The target is uterocalin from Laurasiatheria.

Target sequence: MNLLLLAMGLILPRRPHALHMGPGDPNFDEKLVKGKWFSVALASNEPKFIAKDTDMKFFIHKIQVTPESLQFHFHRKVRGMCVPTMMTAHKTKKKFQYTVNHSGHKTIFLEKVDPKHFVIFCAHSMKHGKETVVVTLFSRTPTVSPDVMWMFKKYCKTHGIHTSNIVDLTQTDRCLHARH

Starting binder: GEEAFRELKRKLEELKEKARRAIKEGAAPFMQVYNELQALPIEVVEFLDNAGDSEEAKRQSREIRRLLQEIANIFFEKWDRRDDNEEFFRRVQQ

The predicted pose of the binder on its target:
């Protein structure tokens, strides 16, 4: 039976679409994600993007919330220089799901949140028939407790991302010198 | 070479002055300077990749890096300012 289900599924993604269940509270107020954040961990189904830690170019500075969008303000790292980049994720009819039309189509999901401590976003992009998935852990503080980091790793593992594809960003240059 | 350095330095110095004004003047000037800033990292990387190894080339490369970072820091200072920035950035994005 399992082999039949696999064959009937054609190309089986490592993570089912049910990964995107959103915050536990369906009435979670999205405005609570606004303000300053730190990028503390990253995970992807593409080992190529994970293996080059120094090529991690986008680190969250803050999120602004409008009636129509989440506006991500990143520090983009380019050859050791830190420059601003804004990415606007437009709200859709589905709560906790957003779209970005930047360098191809991207879908962003708000996956898990404790607005005073952390937030997990998941980004899907499709280019030339290839799907890239990036899961990010943002924290209100520059570091997180081992418990929060363990929760993130368990979340990724439960959703089919191998632990070797999870990167702890707290030990990298995240352009923190450009913040105050 | 020398001409590339002078031209890129001129662009960066001009954009720095525009950035200082735009932060104070409102949403439309800010967005214009922000868009110009998005193209400059590519030009800077191209300059750095083509720079030689002489001490003069190294000095020029450090100055170009510093100028780009100074411009970026002007925007980061605006972004670090708190609630009064929310209305400004909302207008920029709408």
């Amino acid at each position: 039976m399992n082999l039949l289900l696999l064959a009937m599924g054609l190309i089986l993604p490592r993570r089912p679409h049910a990964l995107h269940m959103g915050p536990g509270d369906p009435n979670f107020d999205e405005k609570l994600v606004k303000g300053k954040w730190f990028s503390v961990a990253l995970a992807s189904n593409e080992p190529k993007f994970i293996a080059k830690d120094t090529d991690m170019k986008f680190f969250i500075h803050k999120i602004q919330v409008t009636p129509e969008s989440l506006q991500f303000h990143f520090h983009r790292k380019v050859r050791g220089m830190c420059v601003p980049t804004m990415m606007t994720a437009h709200k859709t009819k589905k709560k906790f799901q957003y779209t970005v039309n930047h360098s191809g189509h991207k879908t962003i999901f708000l996956e898990k949140v404790d607005p005073k401590h952390f937030v997990i976003f998941c980004a899907h992009s499709m280019k030339h028939g290839k799907e890239t998935v990036v899961v990010t852990l943002f924290s209100r503080t520059p570091t997180v407790s081992p418990d929060v980091m363990w929760m993130f790793k368990k979340y990724c593992k439960t959703h089919g991302i191998h632990t070797s594809n999870i990167v702890d960003l707290t030990q990298t240059d995240r352009c923190l010198h450009a913040r105050h | 070479g020398e001409e590339a350095f002078r031209e890129l330095k001129r662009k960066l110095e001009e954009l720095k002055e525009k950035a200082r004004r735009a932060i104070k003047e409102g949403a439309a000037p800010f967005m214009q300077v922000y868009n110009e800033l998005q193209a400059l990292p590519i030009e800077v990387v191209e300059f750095l990749d083509n720079a030689g190894d002489s001490e003069e080339a190294k000095r020029q490369s450090r100055e170009i890096r510093r100028l780009l970072q100074e411009i970026a820091n002007i925007f980061f200072e605006k972004w670090d300012r708190r609630d009064d920035n929310e209305e400004f950035f909302r207008r920029v994005q709408q």

Every structure and every effect on binding described here comes from a computational prediction, and none is measured.

## Variant 1: D80P

Binder Asp80, in helix 3, hydrogen-bonds to target His61 and to the backbone of target His180, which it also rests against. What does D80P do?

Result: It is predicted to be very damaging, and the model cannot place the binder reliably. Proline lacks the carboxylate and may also distort the helix. The starting design remains the incumbent.

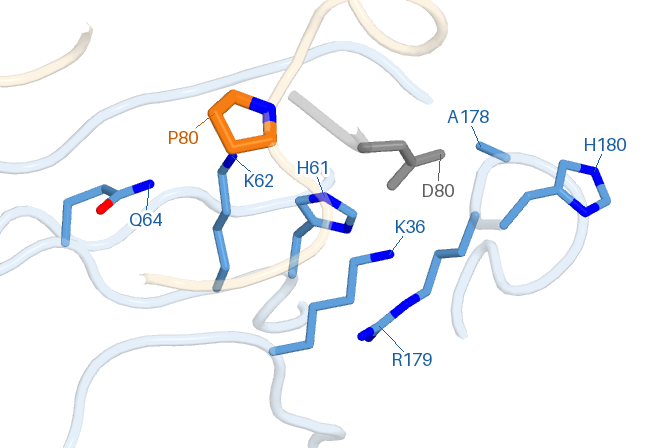
D80P on the earlier pose near target His61 and His180, with the old side chain gray, the new one orange and target residues blue. The close-ups each come from a single predicted structure, whose polar contacts are dashed; the discussion ignores those that don't recur across predictions.

## Variant 2: L48R

Binder Leu48, in helix 2, only grazes target Arg79 and Met81. How does L48R fare?

Result: The variant scores far below the incumbent and has no dependable binding mode. A positive charge near target Arg79 may repel it and disturb its salt bridge with binder Asp49.

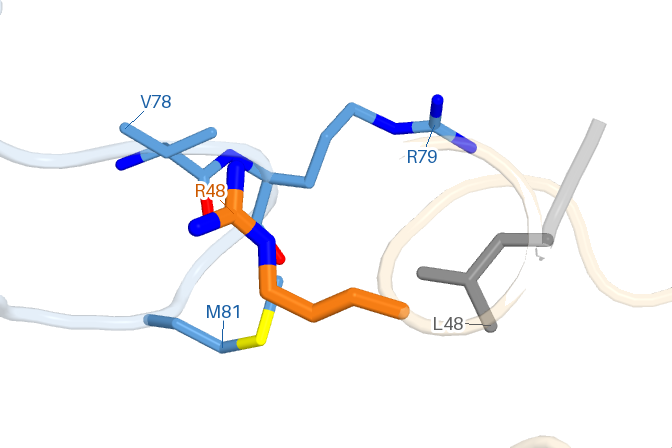
L48R on the earlier pose, beside target Val78, Arg79 and Met81.

## Variant 3: E86L

Binder Glu86, in helix 4, forms a salt bridge with target Lys34. What follows from E86L?

Result: Predicted binding is much weaker, and the binder's placement becomes uncertain. Leucine cannot pair with lysine, so the lost charge is a plausible cause.

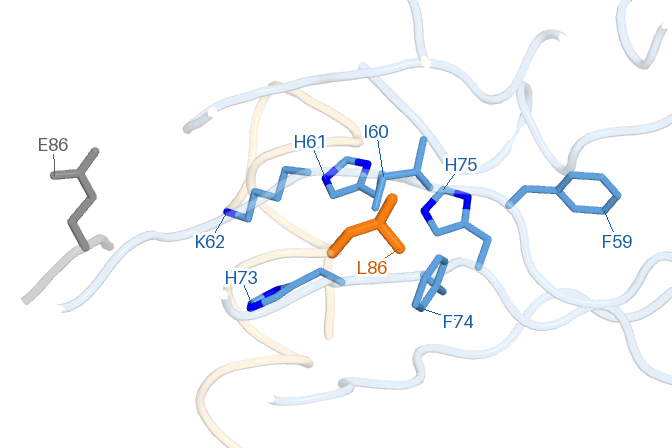
E86L on the earlier pose, with target His61, Lys62 and His73.

## Variant 4: F76I

Binder Phe76, in helix 3, nestles among target His75, Cys82, Val83, Pro84 and Ala178. What is the effect of F76I?

Result: The mutation is computed to be highly unfavorable, with no convincing complex. Isoleucine is hydrophobic too, but its shorter, branched shape probably cannot cover the same surface as the ring.

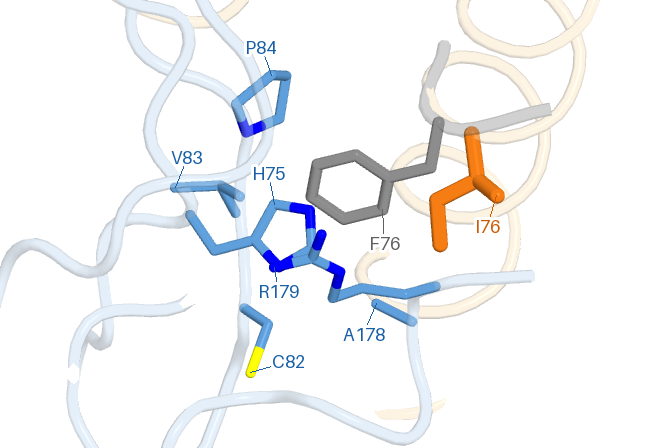
F76I on the earlier pose, among target His75, Cys82, Val83, Pro84 and Ala178.

## Variant 5: F89W

Binder Phe89, in helix 4, lies against target His73. How does F89W compare?

Result: It scores far above the starting design and becomes the incumbent. Trp89 keeps target His73 and also reaches target Met86, although binder Pro41 loosens from target Val78. The larger ring probably covers more of this strand surface.

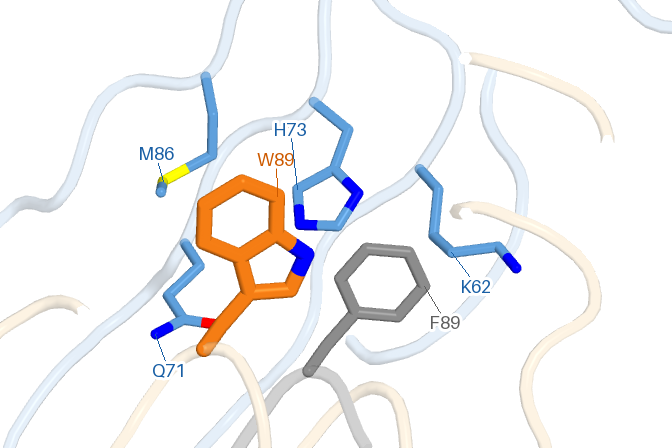
F89W with target Lys62, Gln71, His73 and Met86.

## Variant 6: P41L

Binder Pro41, in helix 2, now makes only glancing contact with target Arg76, Val78 and Val83. What does P41L do?

Result: It is predicted to be advantageous and is carried forward. Leu41 settles against target Val78 and Val83, and binder Gln93 gains a hydrogen bond to target Glu68. Leucine likely suits these nonpolar valines, and removing proline may also steady the helix.

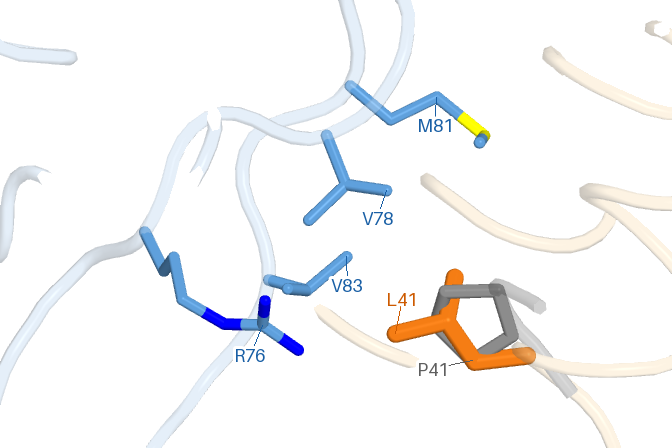
P41L with target Arg76, Val78, Met81 and Val83.

## Variant 7: F30Y and L68F

Binder Phe30, in helix 2, touches target Met86, while binder Leu68, in helix 3, touches target Met81. What happens with F30Y and L68F together?

Result: The pair is predicted to be tolerated, without gain, so the incumbent stays. Tyr30 keeps target Met86, and Phe68 spans target Met81 and Val83. Gains and losses may cancel: for example, binder Ala72 gains contact with target Pro84 while binder Tyr34 loses it.

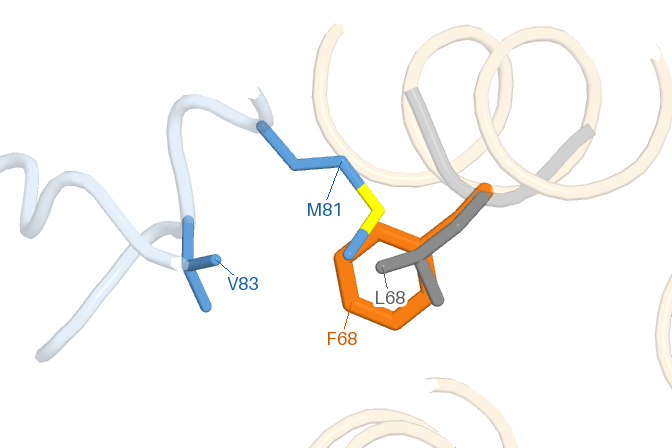
L68F beside target Met81 and Val83.

## Variant 8: F76N and Q93L

Binder Phe76 still contacts target His75, Cys82, Val83, Pro84 and Ala178. Binder Gln93, in helix 4, hydrogen-bonds to target Thr66, Glu68 and Ser69. How do F76N and Q93L fare?

Result: By the model, this variant is far less likely to bind. Asn76 hydrogen-bonds to target His75 and the backbone of target Ala178, while Leu93 rests on target Thr66 and Thr88. Given F76I, the missing ring is the likelier cause, though neither mutation is tested alone.

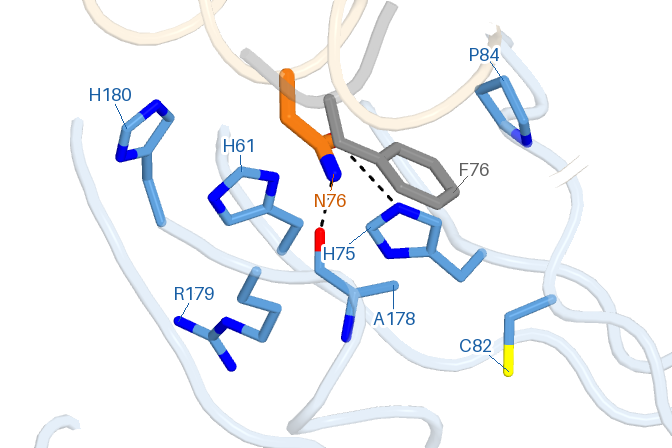
F76N with target His75, Cys82, Pro84 and Ala178.

## Variant 9: Y34F

Binder Tyr34, in helix 2, lies along target Pro84, Thr85 and Met86 and hydrogen-bonds to that methionine's backbone. What is the effect of Y34F?

Result: It is computed to be strongly unfavorable. The binder shifts, Phe34 holds no consistent target contact, and binder Gln93 loses its bonds to target Thr66 and Glu68. Only a hydroxyl is removed, suggesting that its backbone hydrogen bond helps position the binder.

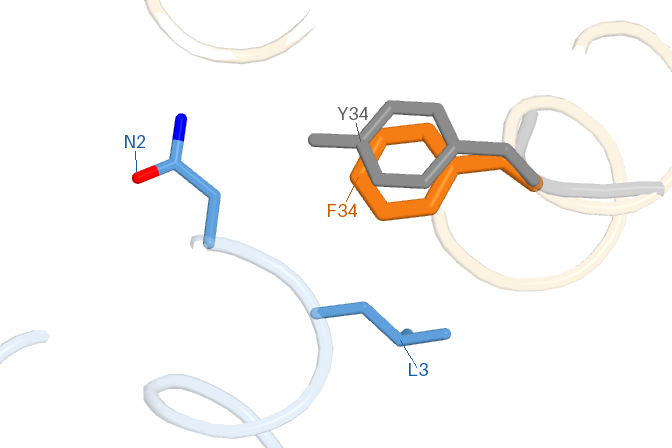
Y34F with the old binder laid onto the new pose, near target Asn2 and Leu3.

## Variant 10: L68F

Binder Leu68 sits against target Met81. What does L68F do by itself?

Result: Predicted binding is essentially unchanged, and leucine stays. Phe68 again adds target Val83, while binder Phe76 lets go of target Cys82 and Val83 and picks up target His61. The rings may be competing for the same surface.

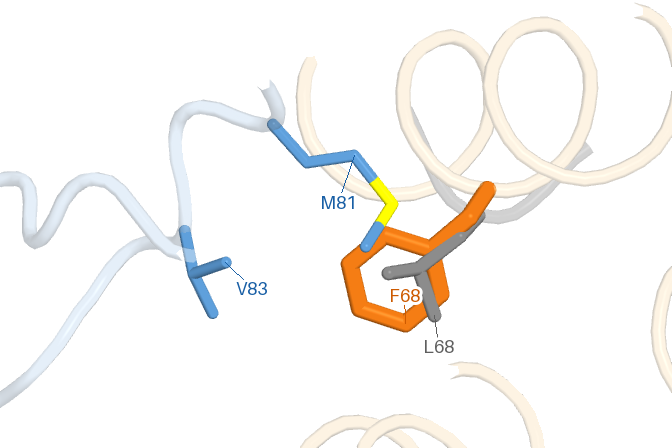
L68F with target Met81 and Val83.

## Variant 11: D84E

Binder Asp84 lies in a loop and has no persistent target contact in the incumbent. How does D84E compare?

Result: It scores level with the incumbent and is not kept. Glu84 finds no lasting partner either, and preserving the charge probably leaves the surroundings much the same.

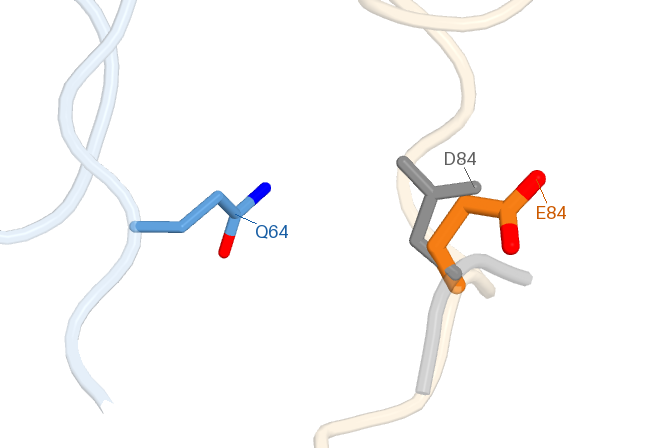
D84E near target Gln64.

## Variant 12: Y34S

Binder Tyr34 covers target Pro84, Thr85 and Met86 and bonds to the backbone there. What follows from Y34S?

Result: The mutation is predicted to be severely damaging. Ser34 only brushes target Met86. Binder Gln38 gains target Thr85, but binder Val44 and Gln69 lose target Met81 and Cys82, respectively. Together with Y34F, this suggests that the site needs both a hydroxyl and a ring long enough to deliver it.

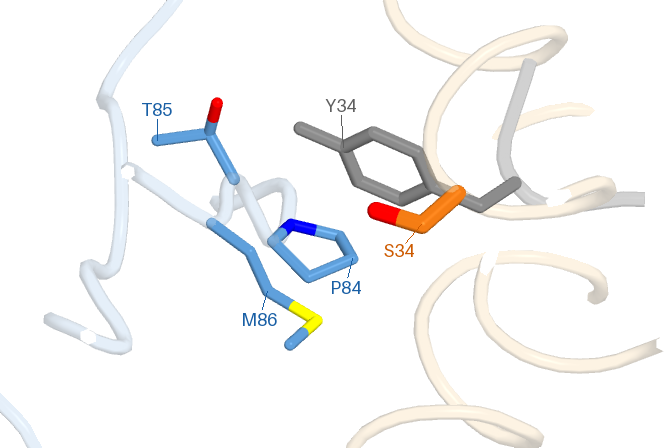
Y34S beside target Pro84, Thr85 and Met86.

## Variant 13: Q32E and Q93A

Binder Gln32, in helix 2, has no stable target contact, whereas binder Gln93 bonds to target Thr66, Glu68 and Ser69. What do Q32E and Q93A do together?

Result: They are computed to be neutral, leaving the incumbent in place. Glu32 remains unengaged, and Ala93 merely skims target Ser69, Gln71, Thr88 and His90. The glutamine's hydrogen bonds appear dispensable, perhaps because water satisfies these polar groups equally well.

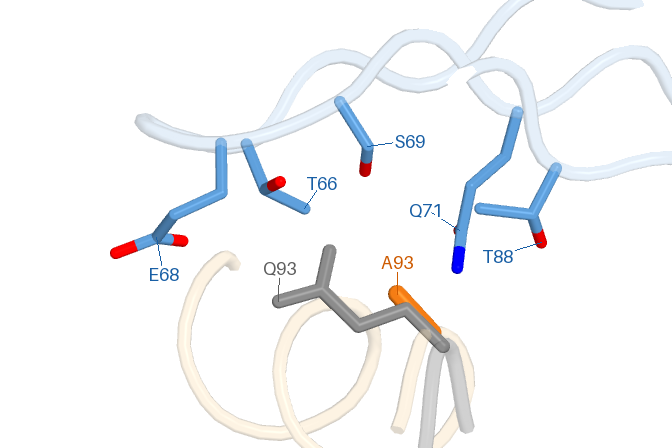
Q93A with target Thr66, Glu68, Ser69, Gln71 and Thr88.

## Variant 14: Q38V

Binder Gln38, in helix 2, hydrogen-bonds to the backbone of target Pro84. How does Q38V fare?

Result: Predicted binding is far weaker, and no reliable arrangement emerges. Valine's side chain cannot make that bond and is less suited to a helix, and either could contribute.

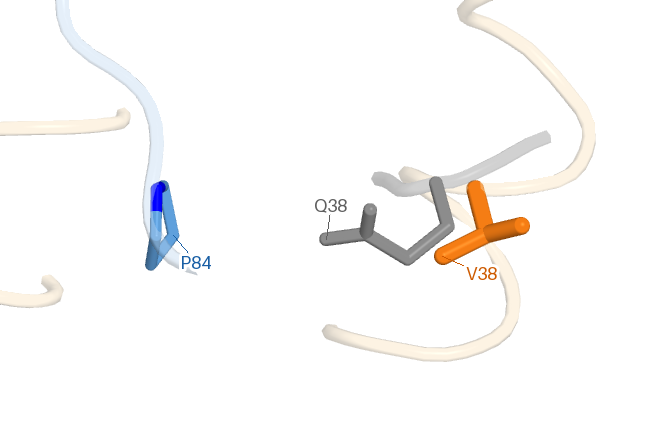
Q38V on the earlier pose, beside target Pro84.

## Variant 15: L41K and Q93S

Binder Leu41 rests on target Val78 and Val83, and binder Gln93 bonds to target Thr66, Glu68 and Ser69. What happens with L41K and Q93S?

Result: The variant scores far below the incumbent, with its position on the target unresolved. Since variant 13 tolerates losing Gln93, a charged lysine against the valines is the more plausible cause, although the effects are not separated.

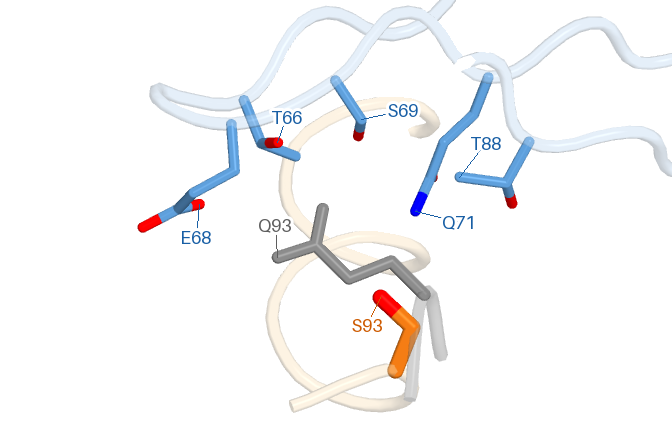
Q93S on the earlier pose, near target Thr66, Glu68 and Ser69.

## Variant 16: F30Y and Q93A

Binder Phe30 contacts target Met86, and binder Gln93 retains its bonds to target Thr66, Glu68 and Ser69. What is the effect of combining F30Y and Q93A?

Result: The pair is computed to be favorable and gives the new incumbent. Tyr30 stays on target Met86, Ala93 touches the target only lightly, and the backbone of binder Arg81 gains a hydrogen bond to target Lys62. Each mutation appears earlier in a neutral pair, so neither earns the credit alone, and the contacts do not clearly explain the gain.

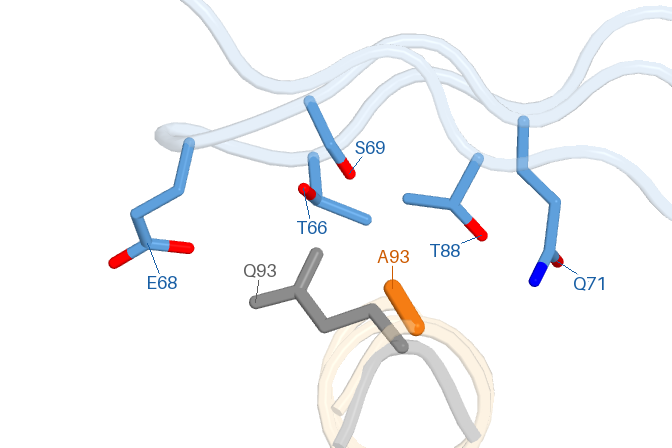
Q93A among target Thr66, Glu68, Ser69, Gln71 and Thr88.

## Variant 17: A28K

Binder Ala28, in helix 2, makes no sustained contact with the target. What does A28K do?

Result: It is predicted to be tolerated, with no advantage, and is not kept. Lys28 also stays off the target, probably facing solvent.

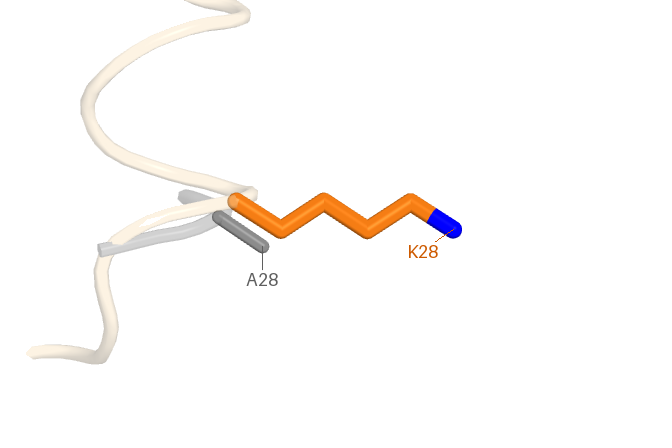
A28K, with no target residue close enough to be drawn.

## What the predictions favor

The best design is variant 16, which carries F30Y, P41L, F89W and Q93A. It has a confidently modelled interface and scores far above the start.

Final binder: GEEAFRELKRKLEELKEKARRAIKEGAAPYMQVYNELQALLIEVVEFLDNAGDSEEAKRQSREIRRLLQEIANIFFEKWDRRDDNEEFWRRVAQ

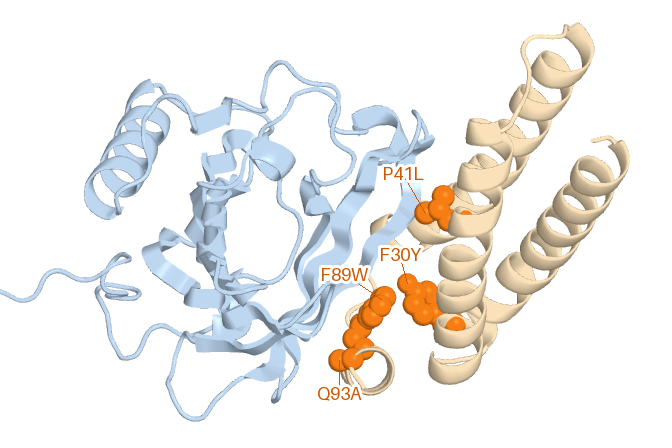
The final complex, with the target pale blue, the binder pale orange and the side chains that differ from the start as orange spheres.

The predictions favor a binder that covers the target's stretch from Val78 to Met86 with nonpolar side chains while hydrogen-bonding to its backbone. Binder Tyr34 appears to need both ring and hydroxyl, and binder Gln38 a polar group that reaches the backbone of target Pro84. Binder Arg65 and Gln69 make similar backbone bonds but are untested.

For packing, the model prefers an aromatic ring at binder position 76, tryptophan at 89 against target His73, and leucine at 41 against target Val78 and Val83. In the final complex, binder Trp89 touches target Gln64 instead of Met86, so its benefit may lie in broad coverage more than in one particular contact.

Around this core, the predictions favor keeping binder Asp80, which bonds to target His61 and His180, and binder Glu86, although binder Asp84 is the final partner of target Lys34. Binder Tyr30 and Ala93 are favored as a pair, while positions 28, 32, 68 and 84 tolerate the mutations tried.

The changes to avoid, by the model, are proline at binder position 80, arginine at 48, leucine at 86, loss of the ring at 76, loss of the hydrogen bonds from 34 or 38 to the target backbone, and probably a charge at 41.